Mutating a minibinder against a phage tail terminator protein

The target is a phage tail terminator protein from Pyramidobacter, possibly a single domain of it.

Target sequence: MTLVEAIRALVAGAGVQNVYIVDAPESLLSAGAVVVIPYGADTYETLPIGMQHFQIRVSAASFVASEALCWQAFRALADKTITGADRRCISSVAANQEPFFLGKEDALYIHEFNVQVTACWKE

Starting binder sequence: MSEREERRALLEKVLEALKNPERAFELKEPPGYSHSAPGPDGRFEVTIPGHTLSLSRKQFRVFLEMLREVLSR

Predicted starting complex, target first:
């Protein structure tokens, strides 16, 4: 299981029904969807540590539903130890990266936050 | 210092931190590493090149165990 798949699994395991990687079916966005979007990785020349960055984007048909769903995903991912990926890893959310309202697009309300996942290199 | 020697030095400090996690530690030599004593909220700050992590006590122990495992190879 890759790191992005492990992130999805953690959110789904917290009871979120519609969790997708990169893209969600457009027809499902109004029902409430969480999309896990990888957007960068840092590698270190001298340390056997890697860090991957994920944006967690949430949409729903109302502001309250979108906000509640985004906080549910946040609680599922903050301060976790992830087992079941191809290596052990830890997830963290920076202090200034709590769920925030990104905006309204058409009839959808969008919230998001970012997550960092730290893992050691497999040999 | 060679890369192997640098990793071994970090490993020794990681092993010490696993025994005494309440103590702050800094390794200025490459690869560069530090961690704080636990703050008032019980969290540990860990600095690696380019990043500072804020970890719970449970996460900090897992992080140190991950480092120990890889550095021991």
């Amino acid at each position: 299981m890759t790191l992005v798949e492990a992130i999805r699994a953690l959110v789904a395991g917290a009871g979120v029904q519609n969790v997708y990687i990169v893209d969600a079916p457009e027809s499902l966005l109004s029902a409430g969807a969480v999309v896990v979007i990888p957007y960068g990785a840092d590698t270190y020349e001298t340390l056997p540590i890697g860090m991957q960055h994920f944006q967690i984007r949430v949409s729903a048909a109302s502001f309250v539903a979108s906000e509640a769903l985004c906080w549910q995903a946040f609680r599922a991912l903050a301060d976790k130890t992830i087992t079941g990926a191809d290596r052990r890893c830890i997830s963290s959310v920076a202090a200034n990266q709590e769920p925030f309202f990104l905006g309204k697009e058409d009839a959808l309300y969008i919230h998001e936050f970012n997550v960092q996942v730290t893992a050691c290199w497999k040999e | 210092m060679s890369e192997r020697e640098e990793r071994r030095a970090l490993l020794e400090k990681v092993l010490e931190a696993l025994k005494n996690p309440e103590r702050a530690f800094e390794l200025k030599e490459p690869p560069g590493y530090s961690h704080s004593a636990p703050g008032p909220d019980g969290r540990f700050e860990v600095t690696i090149p380019g990043h500072t992590l804020s970890l719970s006590r449970k996460q900090f122990r897992v992080f140190l165990e991950m480092l120990r495992e890889v550095l021991s190879r």

All structures and binding effects described here are predicted by computation, and none has been measured.

1. The first mutation is R7Y, in the binder's first helix, where arginine only grazes the target's T46 and P48. The mutant is inferior by the score, and the start remains the working design. The model cannot place the mutant with confidence, a result that such faint contacts do not explain.

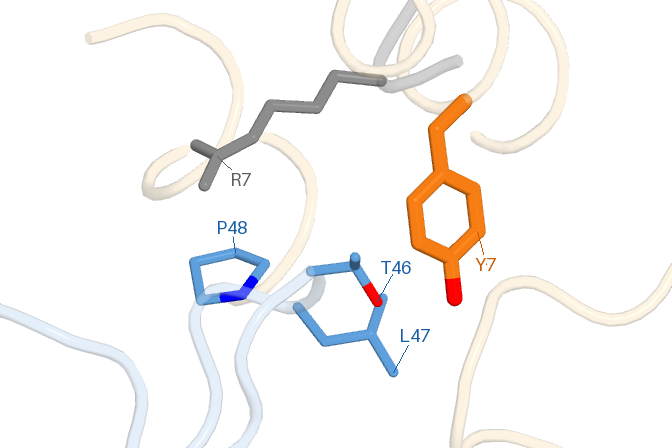
R7Y overlaid on the earlier pose near target T46, L47 and P48, with the old side chain gray, the new one orange and target residues blue. The close-ups each come from a single predicted structure, whose polar contacts are dashed; only those that persist from model to model count as bonds in the text.

2. Q59N shortens a second-helix glutamine that rests on target D79 and hydrogen-bonds to the backbone of K80 and S91. The change is predicted to be beneficial and enters the working design. Asparagine keeps those contacts, adds a hydrogen bond to target T81 and packs against I90. The shorter amide probably sits closer to these polar partners, with less flexibility to lose.

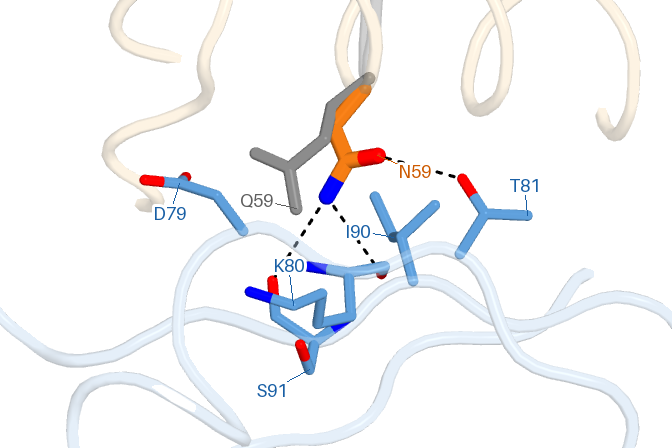
Q59N among target D79, K80, T81, I90 and S91.

3. P31Y replaces a loop proline that brushes target T46, while L67F enlarges a second-helix leucine lying against target P48, I49 and C120. This mutant is far less likely to bind, by the model, and is dropped. No reliable pose emerges. Either ring might crowd its surroundings, but their effects cannot be separated.

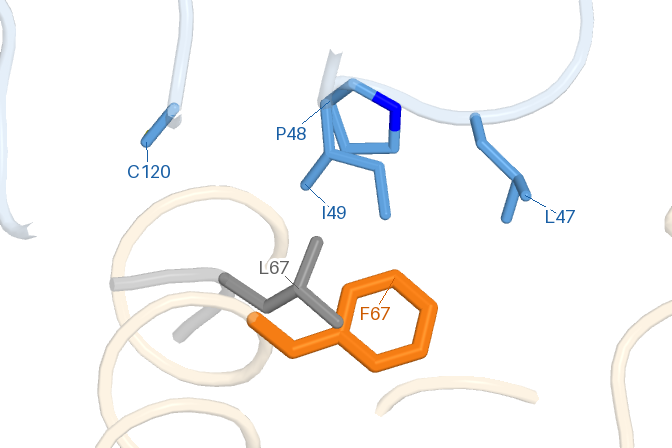
L67F beside target L47, P48, I49 and C120.

4. L55F alters a fourth-strand leucine that packs on target I90, and L67V trims the leucine facing target P48, I49 and C120. Together they are predicted to be severely damaging, so both leucines stay. The binder has no convincing placement. Crowding at 55 is one possible cause, and a shorter, helix-disfavoring valine at 67 is another.

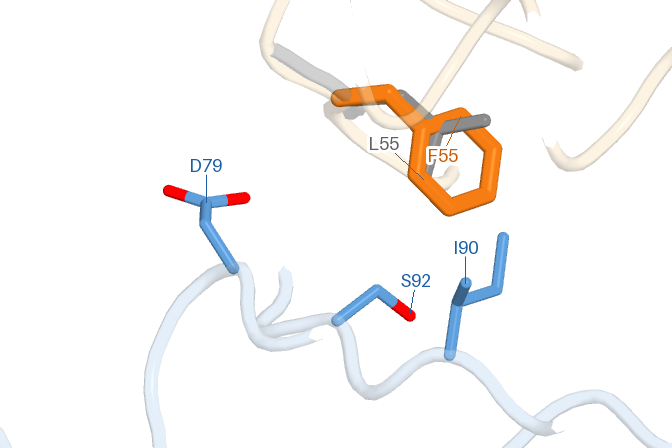
L55F near target D79, I90 and S92.

5. I48V and L53M lie in the binder's third and fourth strands. The isoleucine touches target Y44, L47, I49 and M51, and the leucine touches M51. The mutant is superior by the score and becomes the working design. Valine retains only Y44 and L47, while methionine keeps M51 and reaches target T118. Binder H51 also trades its hydrogen bond with target D42 for one with Q116. The long, flexible methionine may fit this surface better, though neither mutation is tested alone.

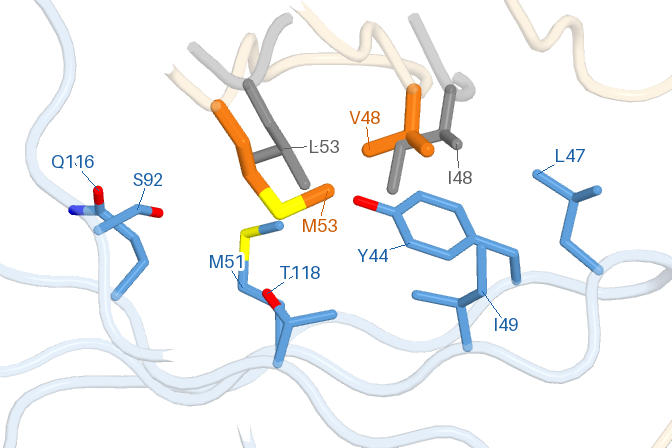
I48V and L53M with target Y44, L47, I49, M51 and T118.

6. R43K and P49L both fall in binder loops. The arginine forms a salt bridge with target D79, and the proline packs on target Y44 and hydrogen-bonds to it through the backbone. The pair is predicted to be strongly deleterious and is discarded. Lysine scarcely reaches D79, whereas leucine keeps the Y44 contacts and spreads onto target D42, T43 and G50. That extra packing may fail to repay the lost salt bridge or the lost rigidity of proline.

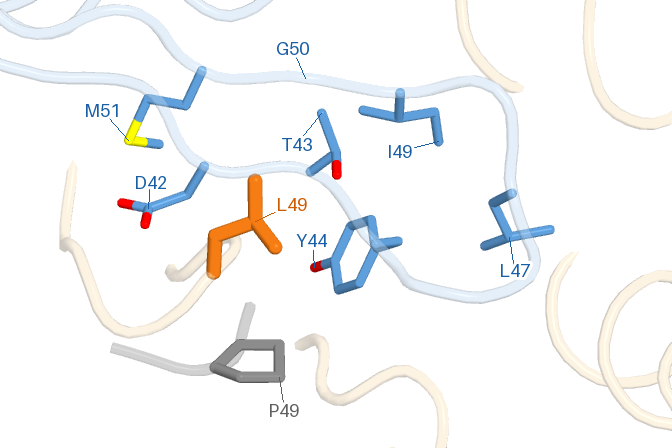
P49L against target D42, T43, Y44 and G50.

7. T52S removes a methyl group from a fourth-strand threonine in marginal contact with target A94. By the model, the mutant is less likely to bind, and threonine stays. Serine only skims target Q116, and binder P31, P49 and M53 each lose a contact. Threonine favors strands more than serine does, so it may steady the sheet that positions these residues.

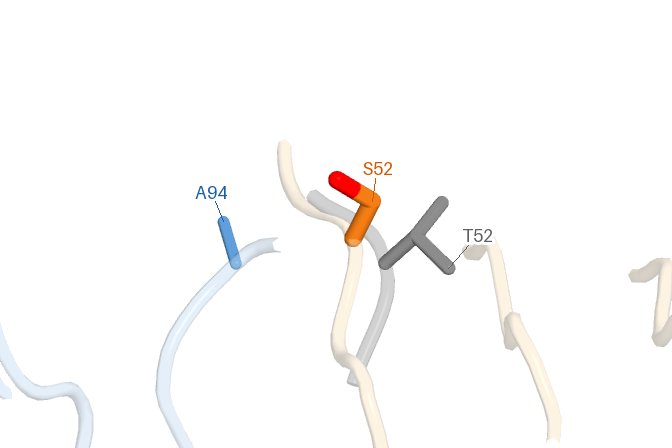
T52S near target A94.

8. L55N changes a leucine that now only lightly meets target D79, I90 and S92. It comes with N59Y, at the asparagine now hydrogen-bonded to target D79 and T81. The mutant is far inferior by the score and is set aside. With no dependable pose, the cause is uncertain: tyrosine may overfill a compact polar site, or the strand may need its hydrophobic leucine.

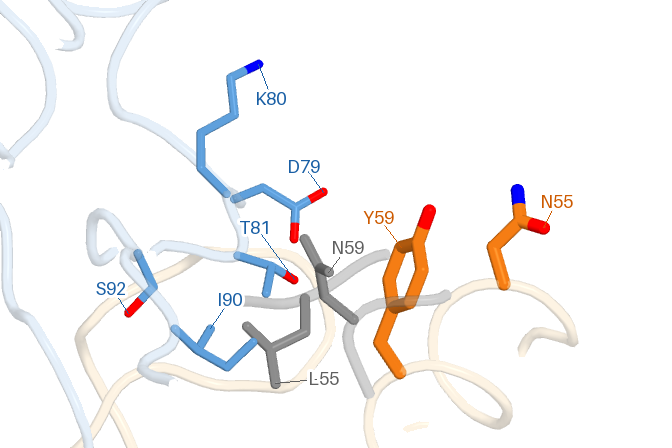
N59Y and L55N overlaid on the earlier pose, near target D79, T81, I90 and S92.

9. N59H substitutes the same hydrogen-bonding asparagine, and L71M replaces a second-helix leucine resting on target P48. The predicted effect is highly damaging, and neither is kept. The complex cannot be modelled confidently. A ring at 59 may again be unable to match the small amide's geometry, although methionine could also contribute.

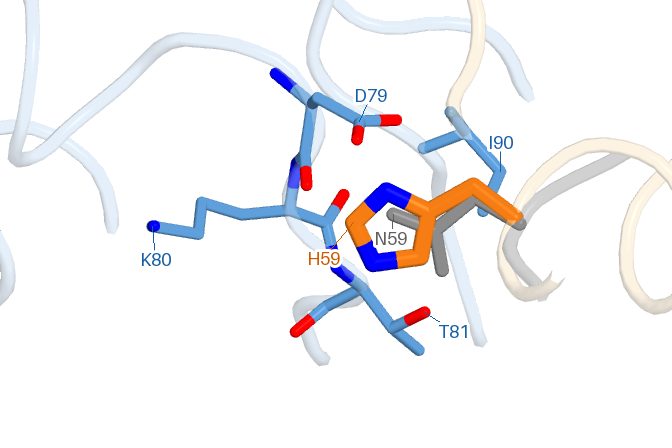
N59H overlaid on the earlier pose, near target D79, K80, T81 and I90.

10. M66Y and L67T change neighbors in the second helix. The methionine packs on target R88, I90, A119 and C120, and the leucine on P48, I49 and C120. Binding is much less likely, by the model, so the working design stands. The mutant finds no clear pose. A rigid ring and a small polar residue plausibly make poor substitutes on this largely hydrophobic patch.

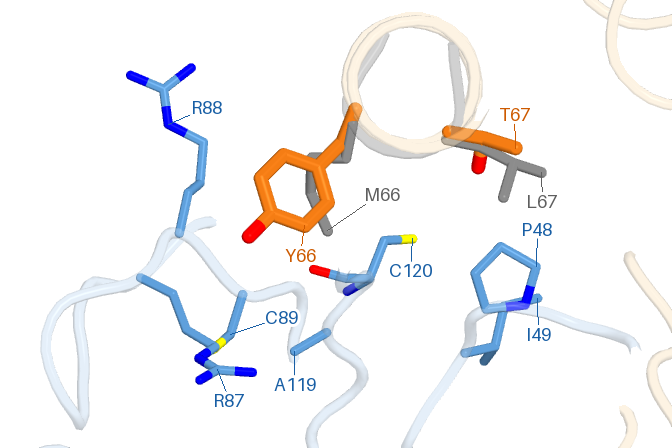
M66Y and L67T overlaid on the earlier pose, near target P48, I49, R88, A119 and C120.

11. E3D shortens a first-helix glutamate at the fringe of target E45, and R73E reverses the charge of the terminal arginine, which leans on target K122. The combination is predicted to be deleterious and is not retained. Neither new residue holds a steady contact, and binder H51 loses target Q116. Repulsion between the new glutamate and target E123 is a possible, unproven reason.

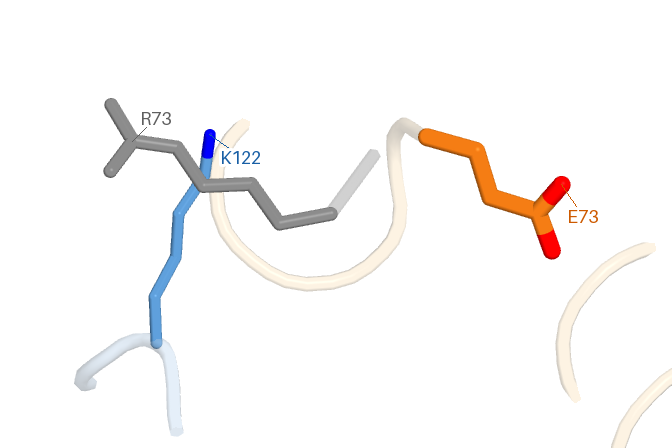
R73E near target K122.

12. L15E puts a charge on a first-helix leucine that has no lasting contact with the target. The mutant is markedly inferior by the score, and leucine stays. No trustworthy pose is found. Interface contacts offer no explanation, but the leucine may support the binder's own hydrophobic core.

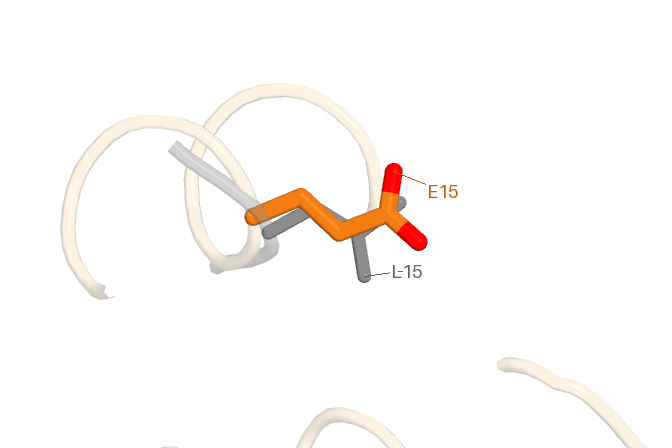
L15E, with no target residue close enough to be drawn.

13. P31K replaces the loop proline, which now packs on target T46 and L47. The mutation is predicted to be neutral, and the working design keeps proline. Lysine makes no steady target contact, which suggests that the proline's packing is dispensable in this pose.

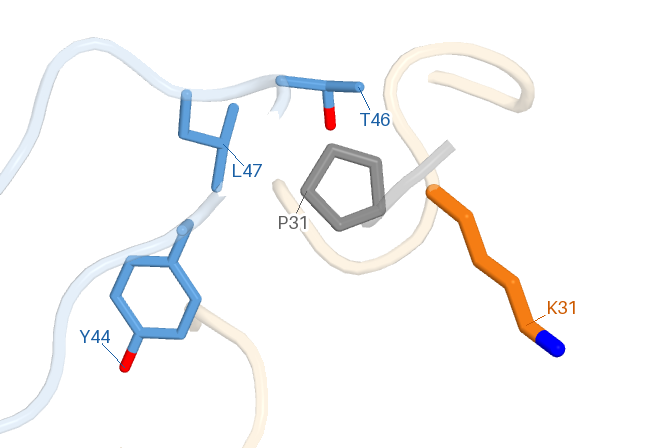
P31K near target Y44, T46 and L47.

14. P31F and R73W introduce aromatic rings at the proline touching target T46 and L47 and the arginine touching target K122. The model rates this mutant far less likely to bind, and it is abandoned. Its placement is unresolved. As in mutant 3, a ring at 31 accompanies a large loss, but a second mutation clouds the attribution.

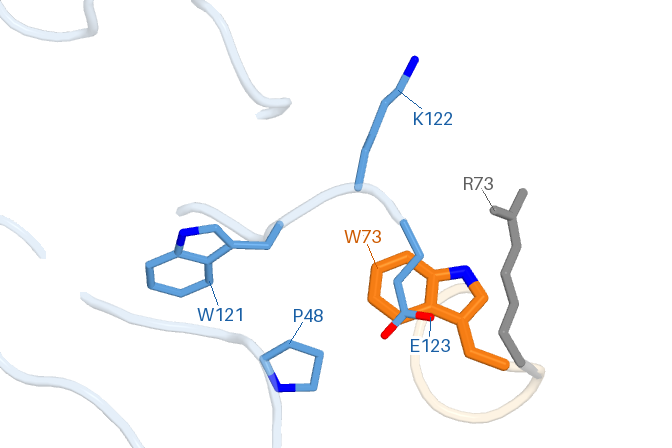
R73W near target P48, W121, K122 and E123.

15. A9E changes a first-helix alanine with no steady target contact. H51F changes the fourth-strand histidine that packs on target M51 and Q116 and hydrogen-bonds to the latter. The pair is predicted to be advantageous, and both join the working design. Glutamate stays clear of the target, while phenylalanine lies across target D42, T43, Y44, G50, M51 and T118. The pose shifts: binder P31, G32 and P49 form backbone hydrogen bonds with target T46, Y44 and E45, respectively, while the P49 bond to Y44 and binder S56's bonds to D79 disappear. Broad nonpolar packing by the ring is the likelier cause, though it is not isolated from A9E.

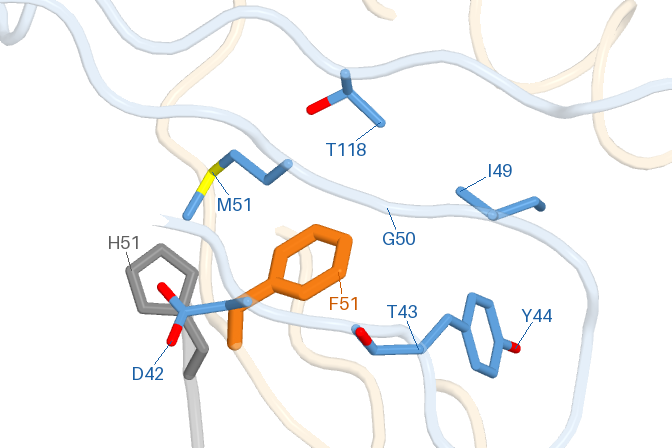
H51F with target D42, T43, Y44, G50, M51 and T118, the old binder overlaid on the new pose.

16. V48A shrinks the strand valine that packs on target Y44. M66Q makes polar the methionine lying against target I49, I90, T118, A119 and C120. The mutant is greatly inferior by the score and goes no further. It yields no credible pose, perhaps because both mutations remove hydrophobic packing.

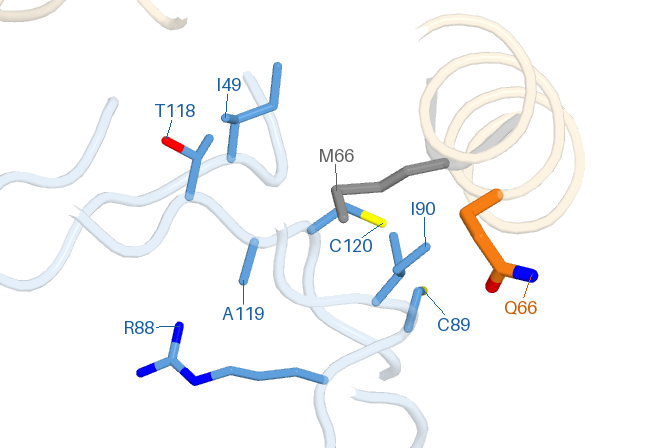
M66Q among target I49, I90, T118, A119 and C120.

17. P31F now comes alone, at a proline that packs on target L47 and hydrogen-bonds to T46 through its backbone. It is predicted to be very damaging, so proline remains. Phenylalanine packs on T46 and L47, but its backbone bonds to target Y44 instead, and binder G32 loses its own bond to Y44. Since lysine is tolerated in the earlier pose, the trouble is probably a bulky ring displacing the loop.

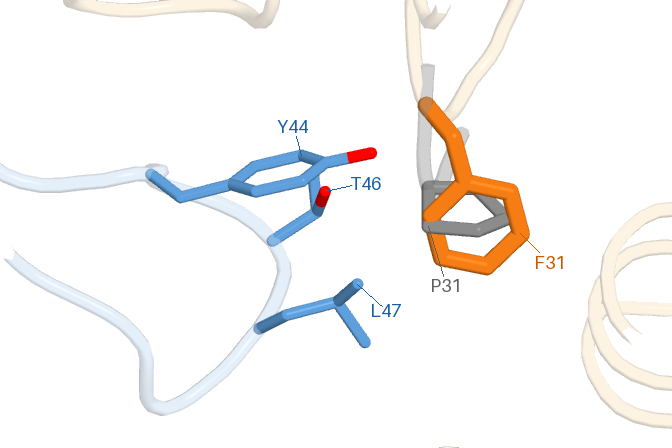
P31F beside target Y44, T46 and L47.

18. G50Y adds a large side chain to a binder loop glycine that just reaches target D42, T43 and E45. The mutant is far less likely to bind, by the model, and glycine is kept. Tyrosine packs on target E45, but the backbone hydrogen bonds from binder P49 to E45 and from P31 to T46 vanish. Glycine probably permits the close approach these bonds require.

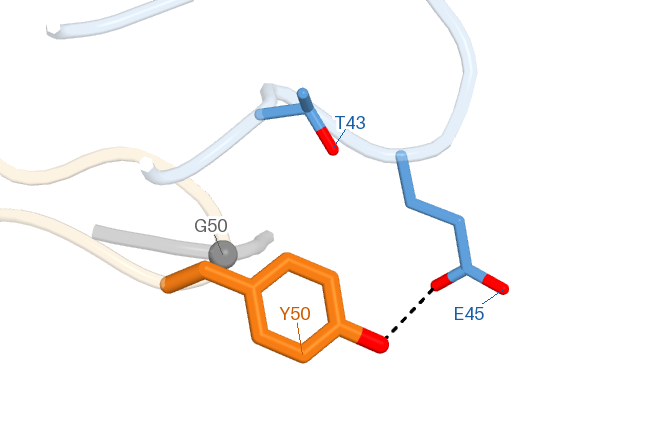
G50Y near target T43 and E45.

The best design overall is mutant 15, which carries A9E, I48V, H51F, L53M and Q59N. It is far superior to the start by the score, and its interface is predicted with confidence.

Final binder sequence: MSEREERRELLEKVLEALKNPERAFELKEPPGYSHSAPGPDGRFEVTVPGFTMSLSRKNFRVFLEMLREVLSR

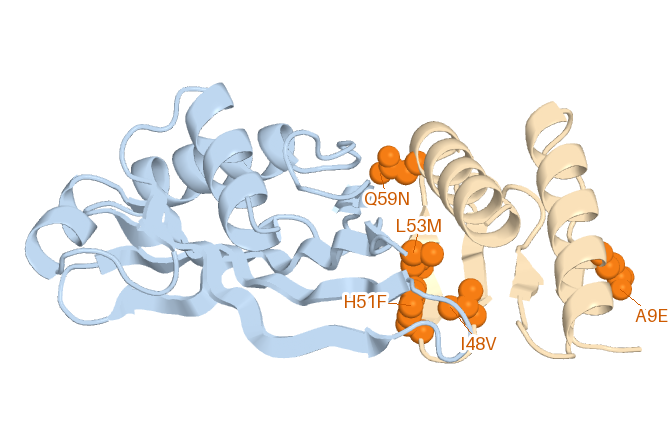
The final complex, with the target pale blue, the binder pale orange and side chains that differ from the start as orange spheres.

Against this target, the predictions favor hydrophobic packing bordered by well-placed polar groups. Binder F51, M53 and V48 cover the surface around target Y44, M51 and T118, while V62, F63, M66 and V70 cover the patch around target I49, I90 and C120. Position 59 suits a short amide that hydrogen-bonds near target D79, T81 and S91. At the edges, binder R43, E65 and R73 pair with target D79, R88 and E123. Binder P31, G32 and P49 present backbone to the target's Y44 to T46 loop, apparently helped by glycine at 50.

The predictions argue against aromatic rings at binder 31 and 50, a negative charge at 15, and the replacement of R7 by tyrosine or T52 by serine. On the weaker evidence of paired mutations, they also favor keeping R43, P49, L55, M66, L67 and R73, and avoiding rings at 59.